A minibinder against Csm2

The target is the CRISPR system Cms protein Csm2 from Betaproteobacteria, or possibly one domain of it, and the binder is an 88-residue helical protein. Nothing here has been assayed: the structures and all effects on binding are model predictions.

Target sequence: MAQAPFQQGRQREESPDKIVSETIKENVKKLKFGEEIIPADLFDSVAKSVADELNKAKDKFNKPTQIRRFYDELVGWQQRIKGDNDDERKAEFEKYNAFIRMMNAKVAYAKGRELVDANFEYWFTAANKATTSAKALDHFRLHFEAVLGFLKGMRN

Starting design: FIEEAIEILRELFEEIENPALRSALEFAIEVLEDMKSGENADEAKEILKAFLKALAEHLEKHAGDEEFSENEAIRDAIEEILERLESQ

A model of the two together, with the target as the first chain:
């Protein structure tokens, strides 16, 4: 006799603010920061696709002014990393890498305060994880700048 | 306990000139102050513990770095706060 599956776990625990879209999950797979040649799509179509998903949240979430605060902090860390090339900047990157990583906690906290949604947290955390060098940080900053630019255009 | 932790971190914040360390302390103070109001305190506590552990590990790794020359006092304070948070 085939045993029917038990119906345990059919409780619904859906919250739209806490659901990561499949589009965001696919977009983060494209975040290949740090290579000498990276796809221009990261600063155009991929960035726009991320912004589209962030814009789907209710207006209280992912406000461009709130997201700009995270962008400005990232730029601040990037600007502290001195050097004329990636090798010279490697040691400088290691001085500040922990503080860049710790931004994930700040994002998680903002999500708990309903300032950003699960898509923003998932995307930011994936992009931060992909930022493993000063060059990757440069790419992340430019990608983030494009995302913010598209989002601001959508919410105006 | 939360009020004592805030006072310790505020005193350190006033003594520290390094902008990265000041930024980290400022966030920790903000979370502790929010925890006093009680809502979502367990989630905030876990976020703060993870944040402070990351900061302590950074400070230990860079203990000899002059840019972070204030590391020992900060690390000692953070470890004390972590111990109290984990015993709560």
């Amino acid at each position: 006799m085939a045993q029917a599956p038990f119906q345990q776990g059919r409780q619904r625990e859906e919250s739209p603010d806490k659901i990561v879209s499949e589009t965001i999950k696919e977009n983060v797979k494209k975040l290949k920061f740090g290579e000498e040649i990276i796809p221009a799509d990261l600063f155009d179509s991929v960035a726009k696709s991320v912004a589209d998903e962030l814009n789907k949240a209710k207006d209280k979430f992912n406000k461009p002014t709130q997201i700009r605060r995270f962008y400005d902090e990232l730029v601040g860390w990037q600007q502290r990393i001195k050097g004329d090339n990636d090798d010279e900047r490697k040691a400088e990157f290691e001085k500040y890498n922990a503080f860049i990583r710790m931004m994930n906690a700040k994002v998680a906290y903002a999500k708990g305060r309903e300032l950003v949604d699960a898509n923003f947290e998932y995307w930011f955390t994936a992009a931060n994880k992909a930022t493993t060098s000063a060059k990757a940080l440069d790419h992340f900053r430019l990608h983030f700048e494009a995302v913010l630019g598209f989002l601001k255009g959508m919410r105006n | 306990f939360i009020e004592e932790a805030i006072e310790i971190l505020r005193e350190l914040f006033e003594e520290i000139e390094n902008p990265a360390l000041r930024s980290a302390l400022e966030f920790a103070i903000e979370v502790l102050e929010d925890m006093k109001s009680g809502e979502n305190a367990d989630e905030a506590k876990e976020i703060l513990k993870a944040f402070l552990k990351a900061l302590a590990e950074h400070l230990e790794k860079h203990a000899g770095d002059e840019e972070f020359s204030e590391n020992e006092a900060i690390r000692d304070a953070i470890e004390e706060i972590l111990e109290r948070l984990e015993s709560q």

The starting design lays its second and third helices against a helical face of the target. On helix 2, A20 rests on target W77, Y96 and F99, S23 hydrogen-bonds to target K106, and F27, V31 and D34 gather around target Y109. On helix 3, I47, F51, A54, L55 and H58 cover a largely nonpolar strip running from target Y109 past A105 and M102 to F99. In the following loop, E67 forms a salt bridge with target K95. All mutations are in the binder, and each trial is compared with the working design, the best so far.

Trial 1 makes F51R, L55K and E67Q. With the starting design as the baseline, the set sharply lowers predicted affinity, and no reliable pose emerges. F51 and L55 sit against target M102, with A105 and F99 alongside, so the likely problem is forcing positive charges onto a greasy surface. The loss of E67's charge may also contribute. The starting design stays.

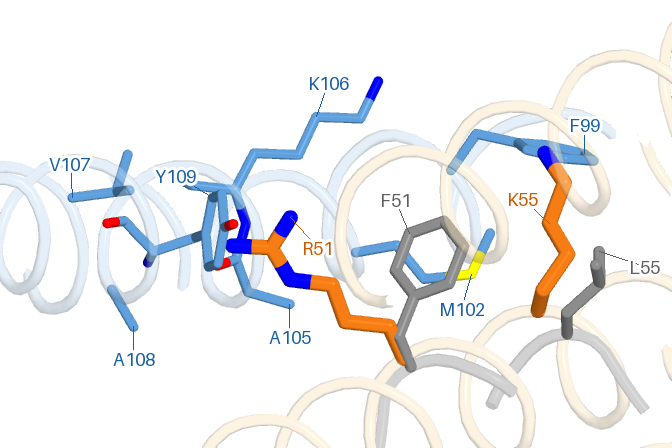
F51R and L55K laid onto the earlier pose near target F99, M102 and A105, with old side chains gray, new ones orange and target residues blue. In every panel, a dashed line is a polar contact in that particular model; only those that persist from model to model count as bonds in the text.

Trial 2 makes D34E, D65E and E67Q, which seem to leave predicted complex formation about unchanged. The longer E34 trades a hydrogen bond to target Y109 for a salt bridge with R113, and position 65 remains out of steady contact. Q67 lets go of target K95 and Y96, and binder F68 leaves target F99. Either gains offset losses or these loop contacts matter little. Nothing is kept.

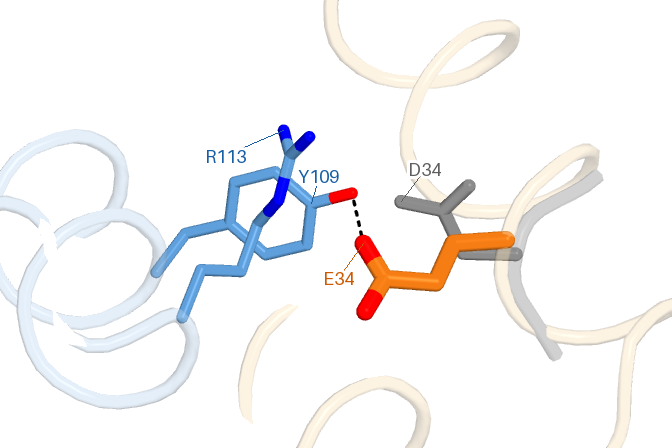
D34E with target Y109 and R113.

Trial 3 makes F51L and E67D, and predicted affinity is lower. L51 still touches target M102 but no longer reaches A105. D67 keeps the salt bridge to target K95 and drops the hydrogen bond to Y96. Since trial 2 tolerates losing both of those links, the smaller side chain at 51 is the likelier cause. Both are discarded.

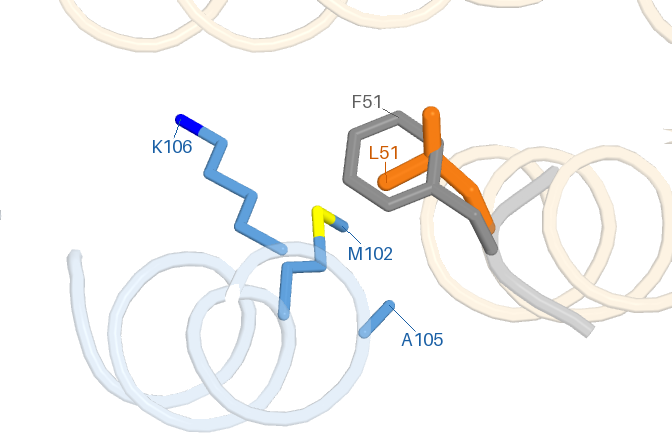
F51L with target M102, A105 and K106.

Trial 4 makes E30Q and I47M, and this variant is predicted to bind much worse. Position 30 only grazes target Y109 either way. M47 holds target A108 and Y109 but loses A105, and binder F51 also shifts from target A105 to K106. Flexible methionine may fit here less snugly, although the contact changes look modest for so large a drop. The starting design stands.

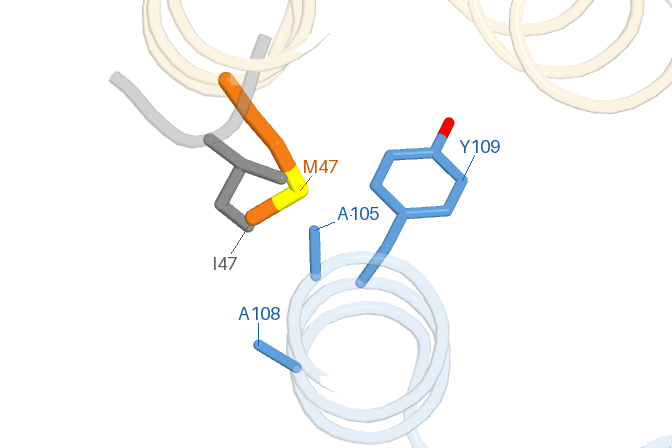
I47M with target A105, A108 and Y109.

Trial 5 makes S23I, A24Q and Q88H, which raise predicted affinity above the baseline. I23 gives up serine's hydrogen bond to target K106 and packs against W77. Q24 takes over the bond to K106 and lies against target F99, which alanine hardly reached. H88 has no steady contact. The neighbors plausibly work together, adding nonpolar contact while preserving a partner for the lysine. This becomes the working design.

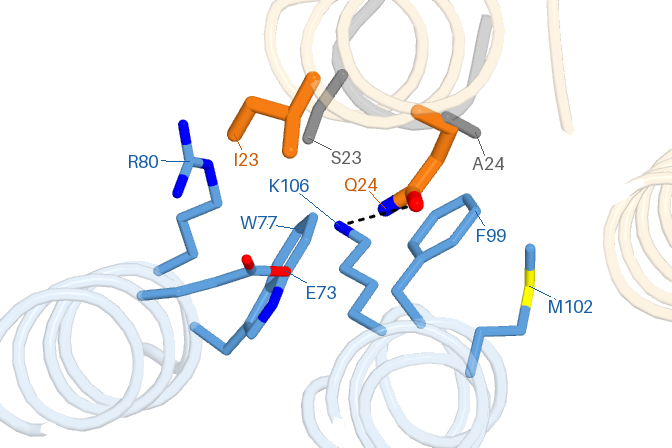
S23I and A24Q with target W77, F99 and K106.

Trial 6 makes E30A, D34E and H58K. Relative to the working design, they strongly disfavor the predicted complex, which has no dependable pose. D34E appears harmless in trial 2, and E30 only brushes target R69 and Y109. Suspicion therefore falls on K58, which brings a charge to where histidine packs against target A98 and F99. None is carried forward.

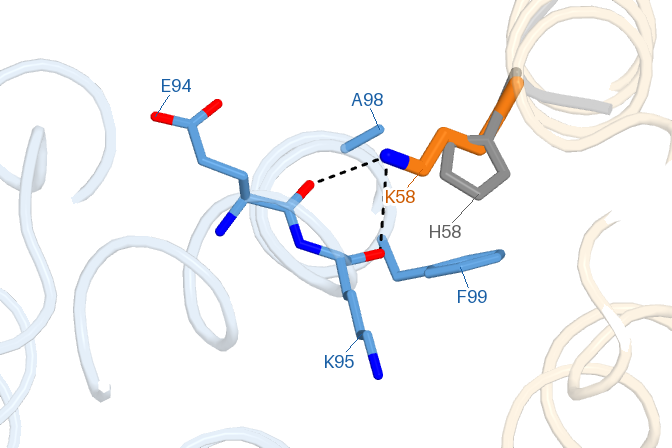
H58K with target E94, K95, A98 and F99.

Trial 7 makes P19D, F27H and E30N, giving lower predicted affinity. D19, like proline, scarcely meets target R80. H27 keeps target K106 but loses Y109, and N30 has no steady contact. A smaller, more polar ring at 27 or the loss of the acid near target R69 could be responsible, but the trial cannot separate them. The set is dropped.

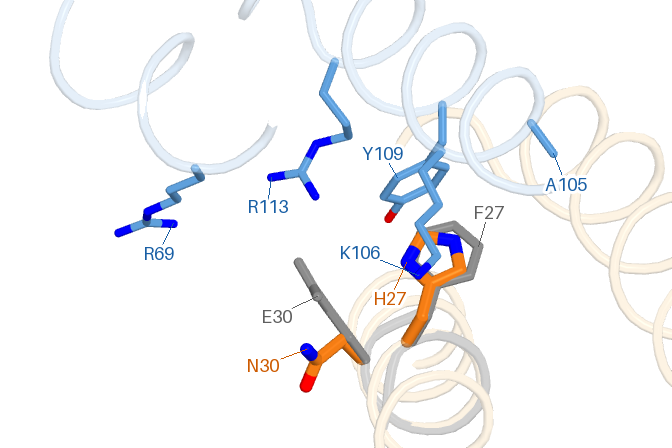
F27H and E30N with target R69, K106 and Y109.

Trial 8 makes P19G and E43F, and the result is expected to bind better. Position 19 stays marginal to target R80. Where E43 only skims target G112, F43 packs on both G112 and Y109, though binder I47 loses target A105. Glycine leaves its backbone exposed for a flat ring to cover, so F43 is the plausible source of the gain. Both join the working design.

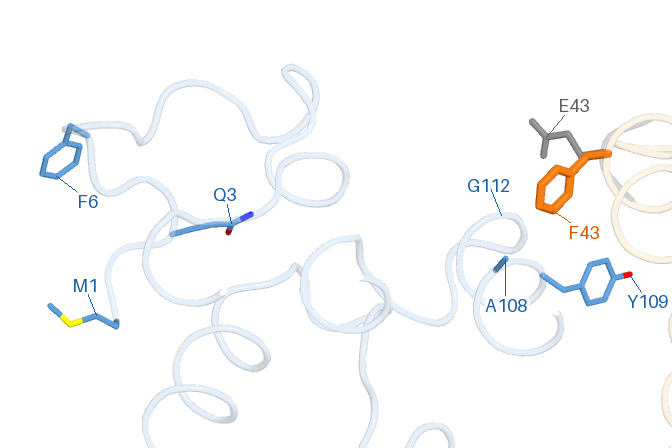
E43F with target A108, Y109 and G112.

Trial 9 makes G19P and H62L, which keep predicted affinity at about baseline. P19 again has little contact with target R80. L62 reaches target F99, where histidine only brushes E94 and K95, and new polar links form to target K95 and R80. However, binder A20 and L21 leave target F99, and I23 leaves W77. The exchange appears to be even, and neither mutation is kept.

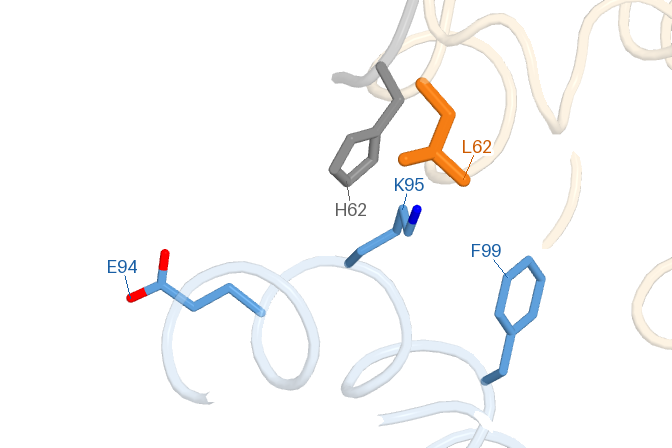
H62L with target E94, K95 and F99.

Trial 10 makes F27Y and A44V, which appear to strongly disfavor complex formation in the model. Y27 keeps target K106 but loses Y109, while V44 touches target Y109 just as alanine does. Branched valine may crowd a close fit, but the contacts alone do not explain the size of the loss. The working design is unchanged.

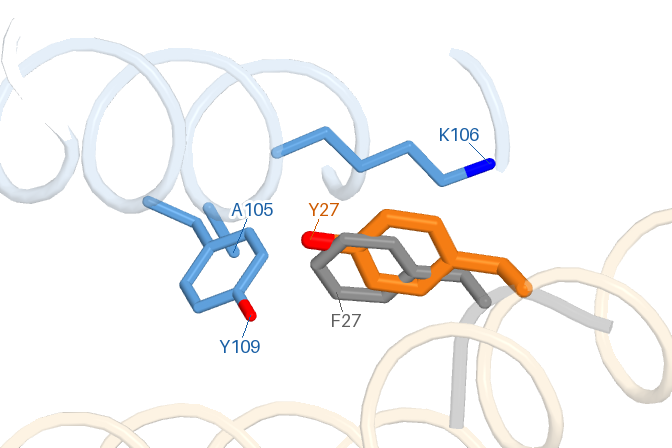
F27Y with target A105, K106 and Y109.

Trial 11 makes Q24F, H58E and H62Q, and predicted affinity is far lower. F24 adds packing on target M102 but cannot hydrogen-bond to K106, and binder I23 comes off target W77. E58 places a charge against target A98 and F99. Q62 gains a hydrogen bond to the target K95 backbone. The charged 58 and the lost lysine partner are both plausible costs. All are discarded.

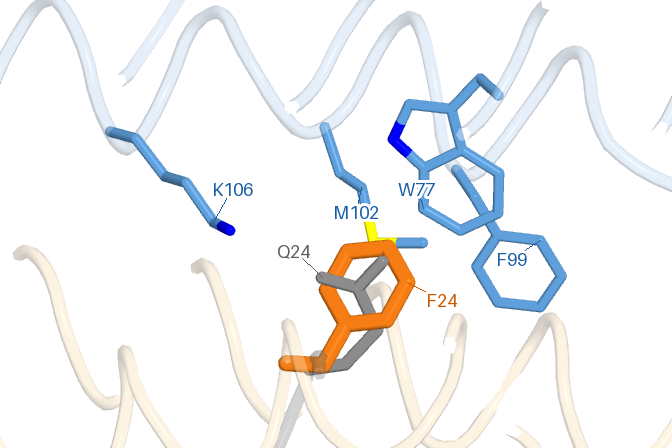
Q24F with target W77, F99, M102 and K106.

Trial 12 makes F1Y, I47F, A54T and H58V, a variant predicted to bind better. Y1 makes no steady contact, and T54 stays on target M102. F47 reaches target A105 in place of A108 while holding Y109. V58 adds target M102 to A98 and F99. Binder D34, E39 and F43 also pick up contacts with target R113. Fuller nonpolar coverage along helix 3 probably helps, though no single mutation can be credited. All four enter the working design.

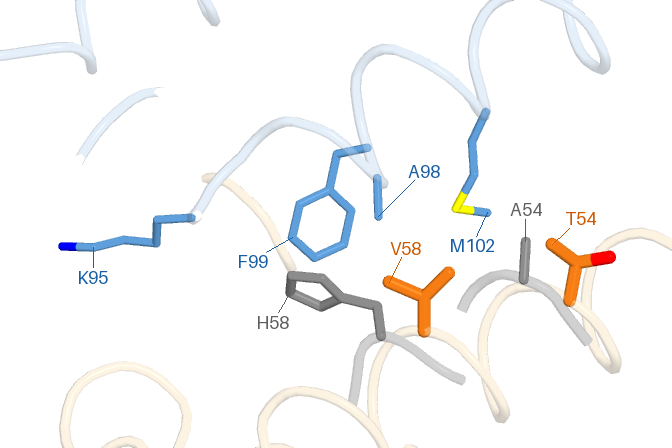
H58V and A54T with target A98, F99 and M102.

Trial 13 makes F13Y, H62L and N71S, which raise predicted affinity over that new baseline. Neither 13 nor 71 steadily touches the target. L62 keeps histidine's current packing on target F99 and gives up its hydrogen bond to the K95 backbone. Leucine may suit this spot better beside V58, but trial 9 shows no net gain with it, and the contacts leave the improvement unexplained. The three are carried forward.

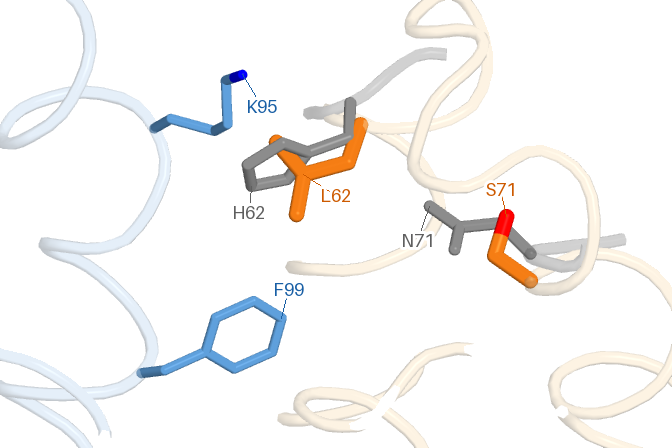
H62L and N71S with target K95 and F99.

Trial 14 makes A20F and Q24I, which strongly disfavor the predicted complex. F20 spreads beyond target W77 to G76 and R80, while binder I23 loses target E73 and W77. I24 keeps target F99 but cannot hydrogen-bond to K106. The large ring may push its neighbor off the surface, and as in trial 11, a nonpolar 24 leaves the lysine without this partner. Neither is kept.

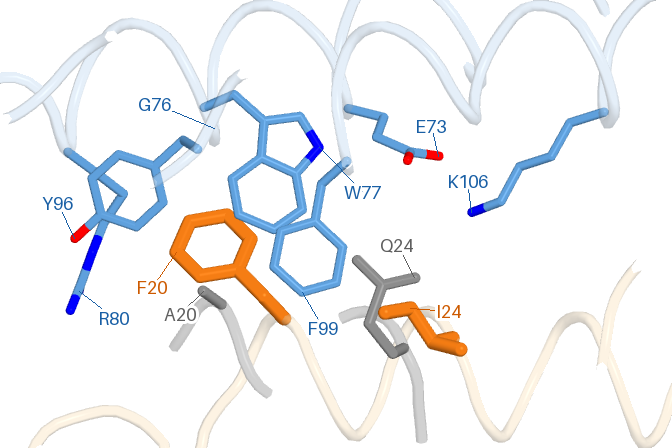
A20F and Q24I with target W77, R80, F99 and K106.

Trial 15 makes F27Y and E30D, with similar predicted affinity. D30 preserves the salt bridge that E30 now forms with target R69. Y27 again keeps target K106 and loses Y109, evidently at little net cost. That points toward A44V as the trouble in trial 10, although the surrounding design has since changed. The working design stays.

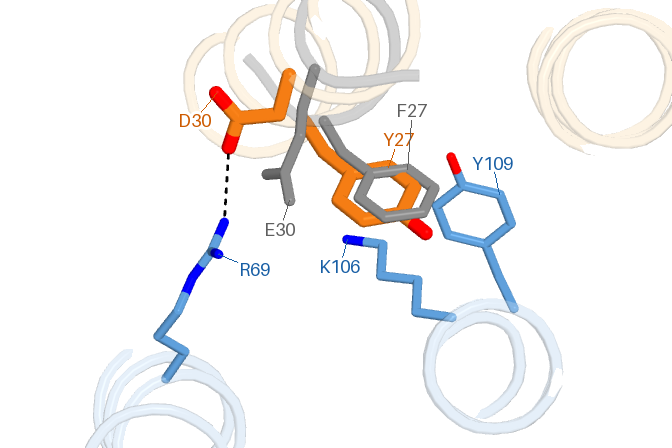
F27Y and E30D with target R69, K106 and Y109.

Trial 16 makes I16V, Q24A and F47I, and the variant is expected to bind worse. Position 16 has no steady contact. A24 loses both target F99 and the hydrogen bond to K106, and I47 keeps target Y109 but falls short of A105. Undoing these two earlier mutations together supports the value of at least one. The set is dropped.

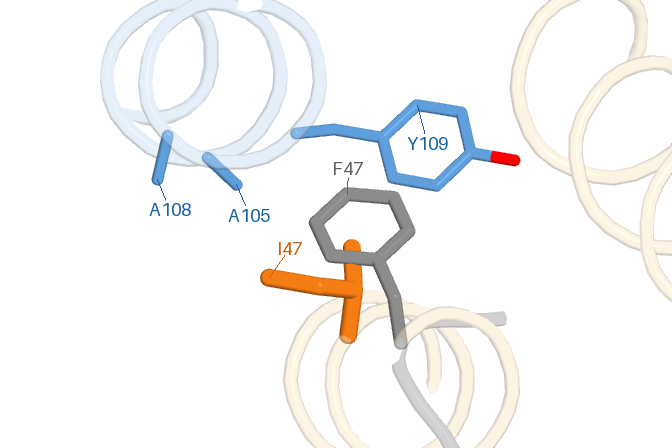
F47I with target A105, A108 and Y109.

Trial 17 makes A20R, F27Y, E30F and A44S. They take predicted affinity far below baseline, and the model settles on no convincing pose. F30 cannot form the salt bridge to target R69, R20 brings bulk and positive charge near target W77 and R80, and S44 makes a contact with target Y109 more polar. Any of these could contribute, since F27Y is tolerated in trial 15. None is kept.

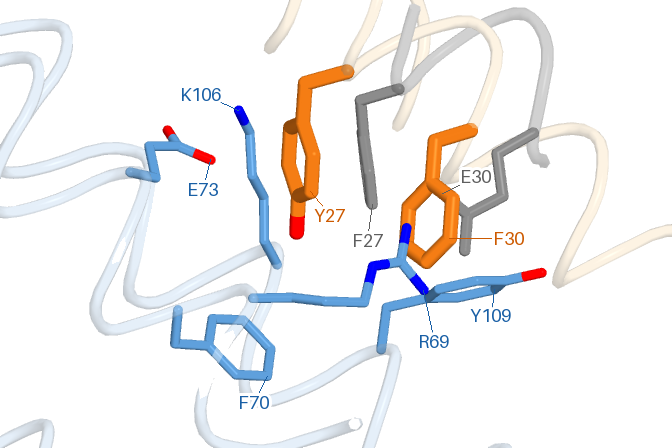
F27Y and E30F laid onto the earlier pose near target R69, E73, K106 and Y109.

Trial 18 makes F27Y, F47N and L55N, which strongly disfavor predicted complex formation. Y27 leaves target Y109 and gains a hydrogen bond to the K106 backbone. N47 loses target A105, N55 hardly reaches M102, and some contacts with target R113 fall away. Small polar amides probably cover the nonpolar strip poorly and are costly to remove from water. These mutations are discarded too.

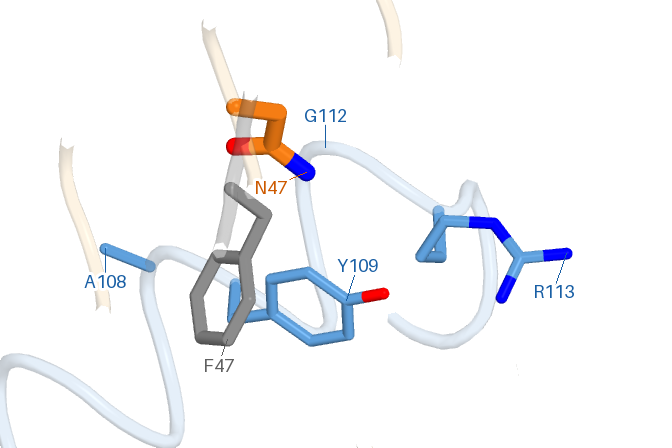
F47N with target A108, Y109, G112 and R113, the old binder laid onto the new pose.

The best design overall is the one from trial 13. It is predicted to bind far better than the start, with a confidently modelled interface, and carries F1Y, F13Y, P19G, S23I, A24Q, E43F, I47F, A54T, H58V, H62L, N71S and Q88H.

Final design: YIEEAIEILRELYEEIENGALRIQLEFAIEVLEDMKSGENADFAKEFLKAFLKTLAEVLEKLAGDEEFSESEAIRDAIEEILERLESH

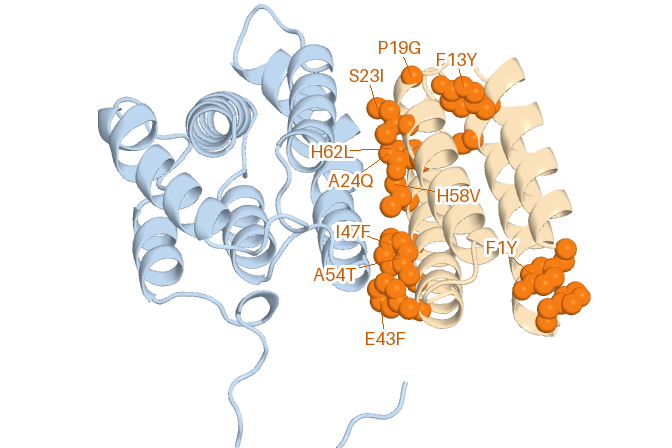
The whole final complex, with the target pale blue, the binder pale orange and side chains that differ from the start as orange spheres.

Every trial changes several residues, so preferences at single positions remain inferences. The predictions favor continuous, mostly nonpolar cover from binder helix 3. That means aromatic rings at 43, 47 and 51 over target G112, Y109, A105 and M102, then T54 and aliphatic side chains at 55, 58 and 62 over target M102, A98 and F99.

On helix 2, they favor a small residue at 20 and isoleucine at 23 against target W77, glutamine at 24 to touch target F99 and hydrogen-bond to K106, and phenylalanine at 27, where tyrosine can be tolerated. Acids at 30 and 34 suit target R69 and R113 at the rim, while the salt bridge from binder E67 to target K95 seems less important.

The predictions argue against charges at binder 51, 55 and 58, small polar side chains at 47 and 55, and smaller or more flexible replacements for F47 and F51. They also disfavor enlarging A20, replacing A44 beside target Y109, and giving up the hydrogen bond from Q24.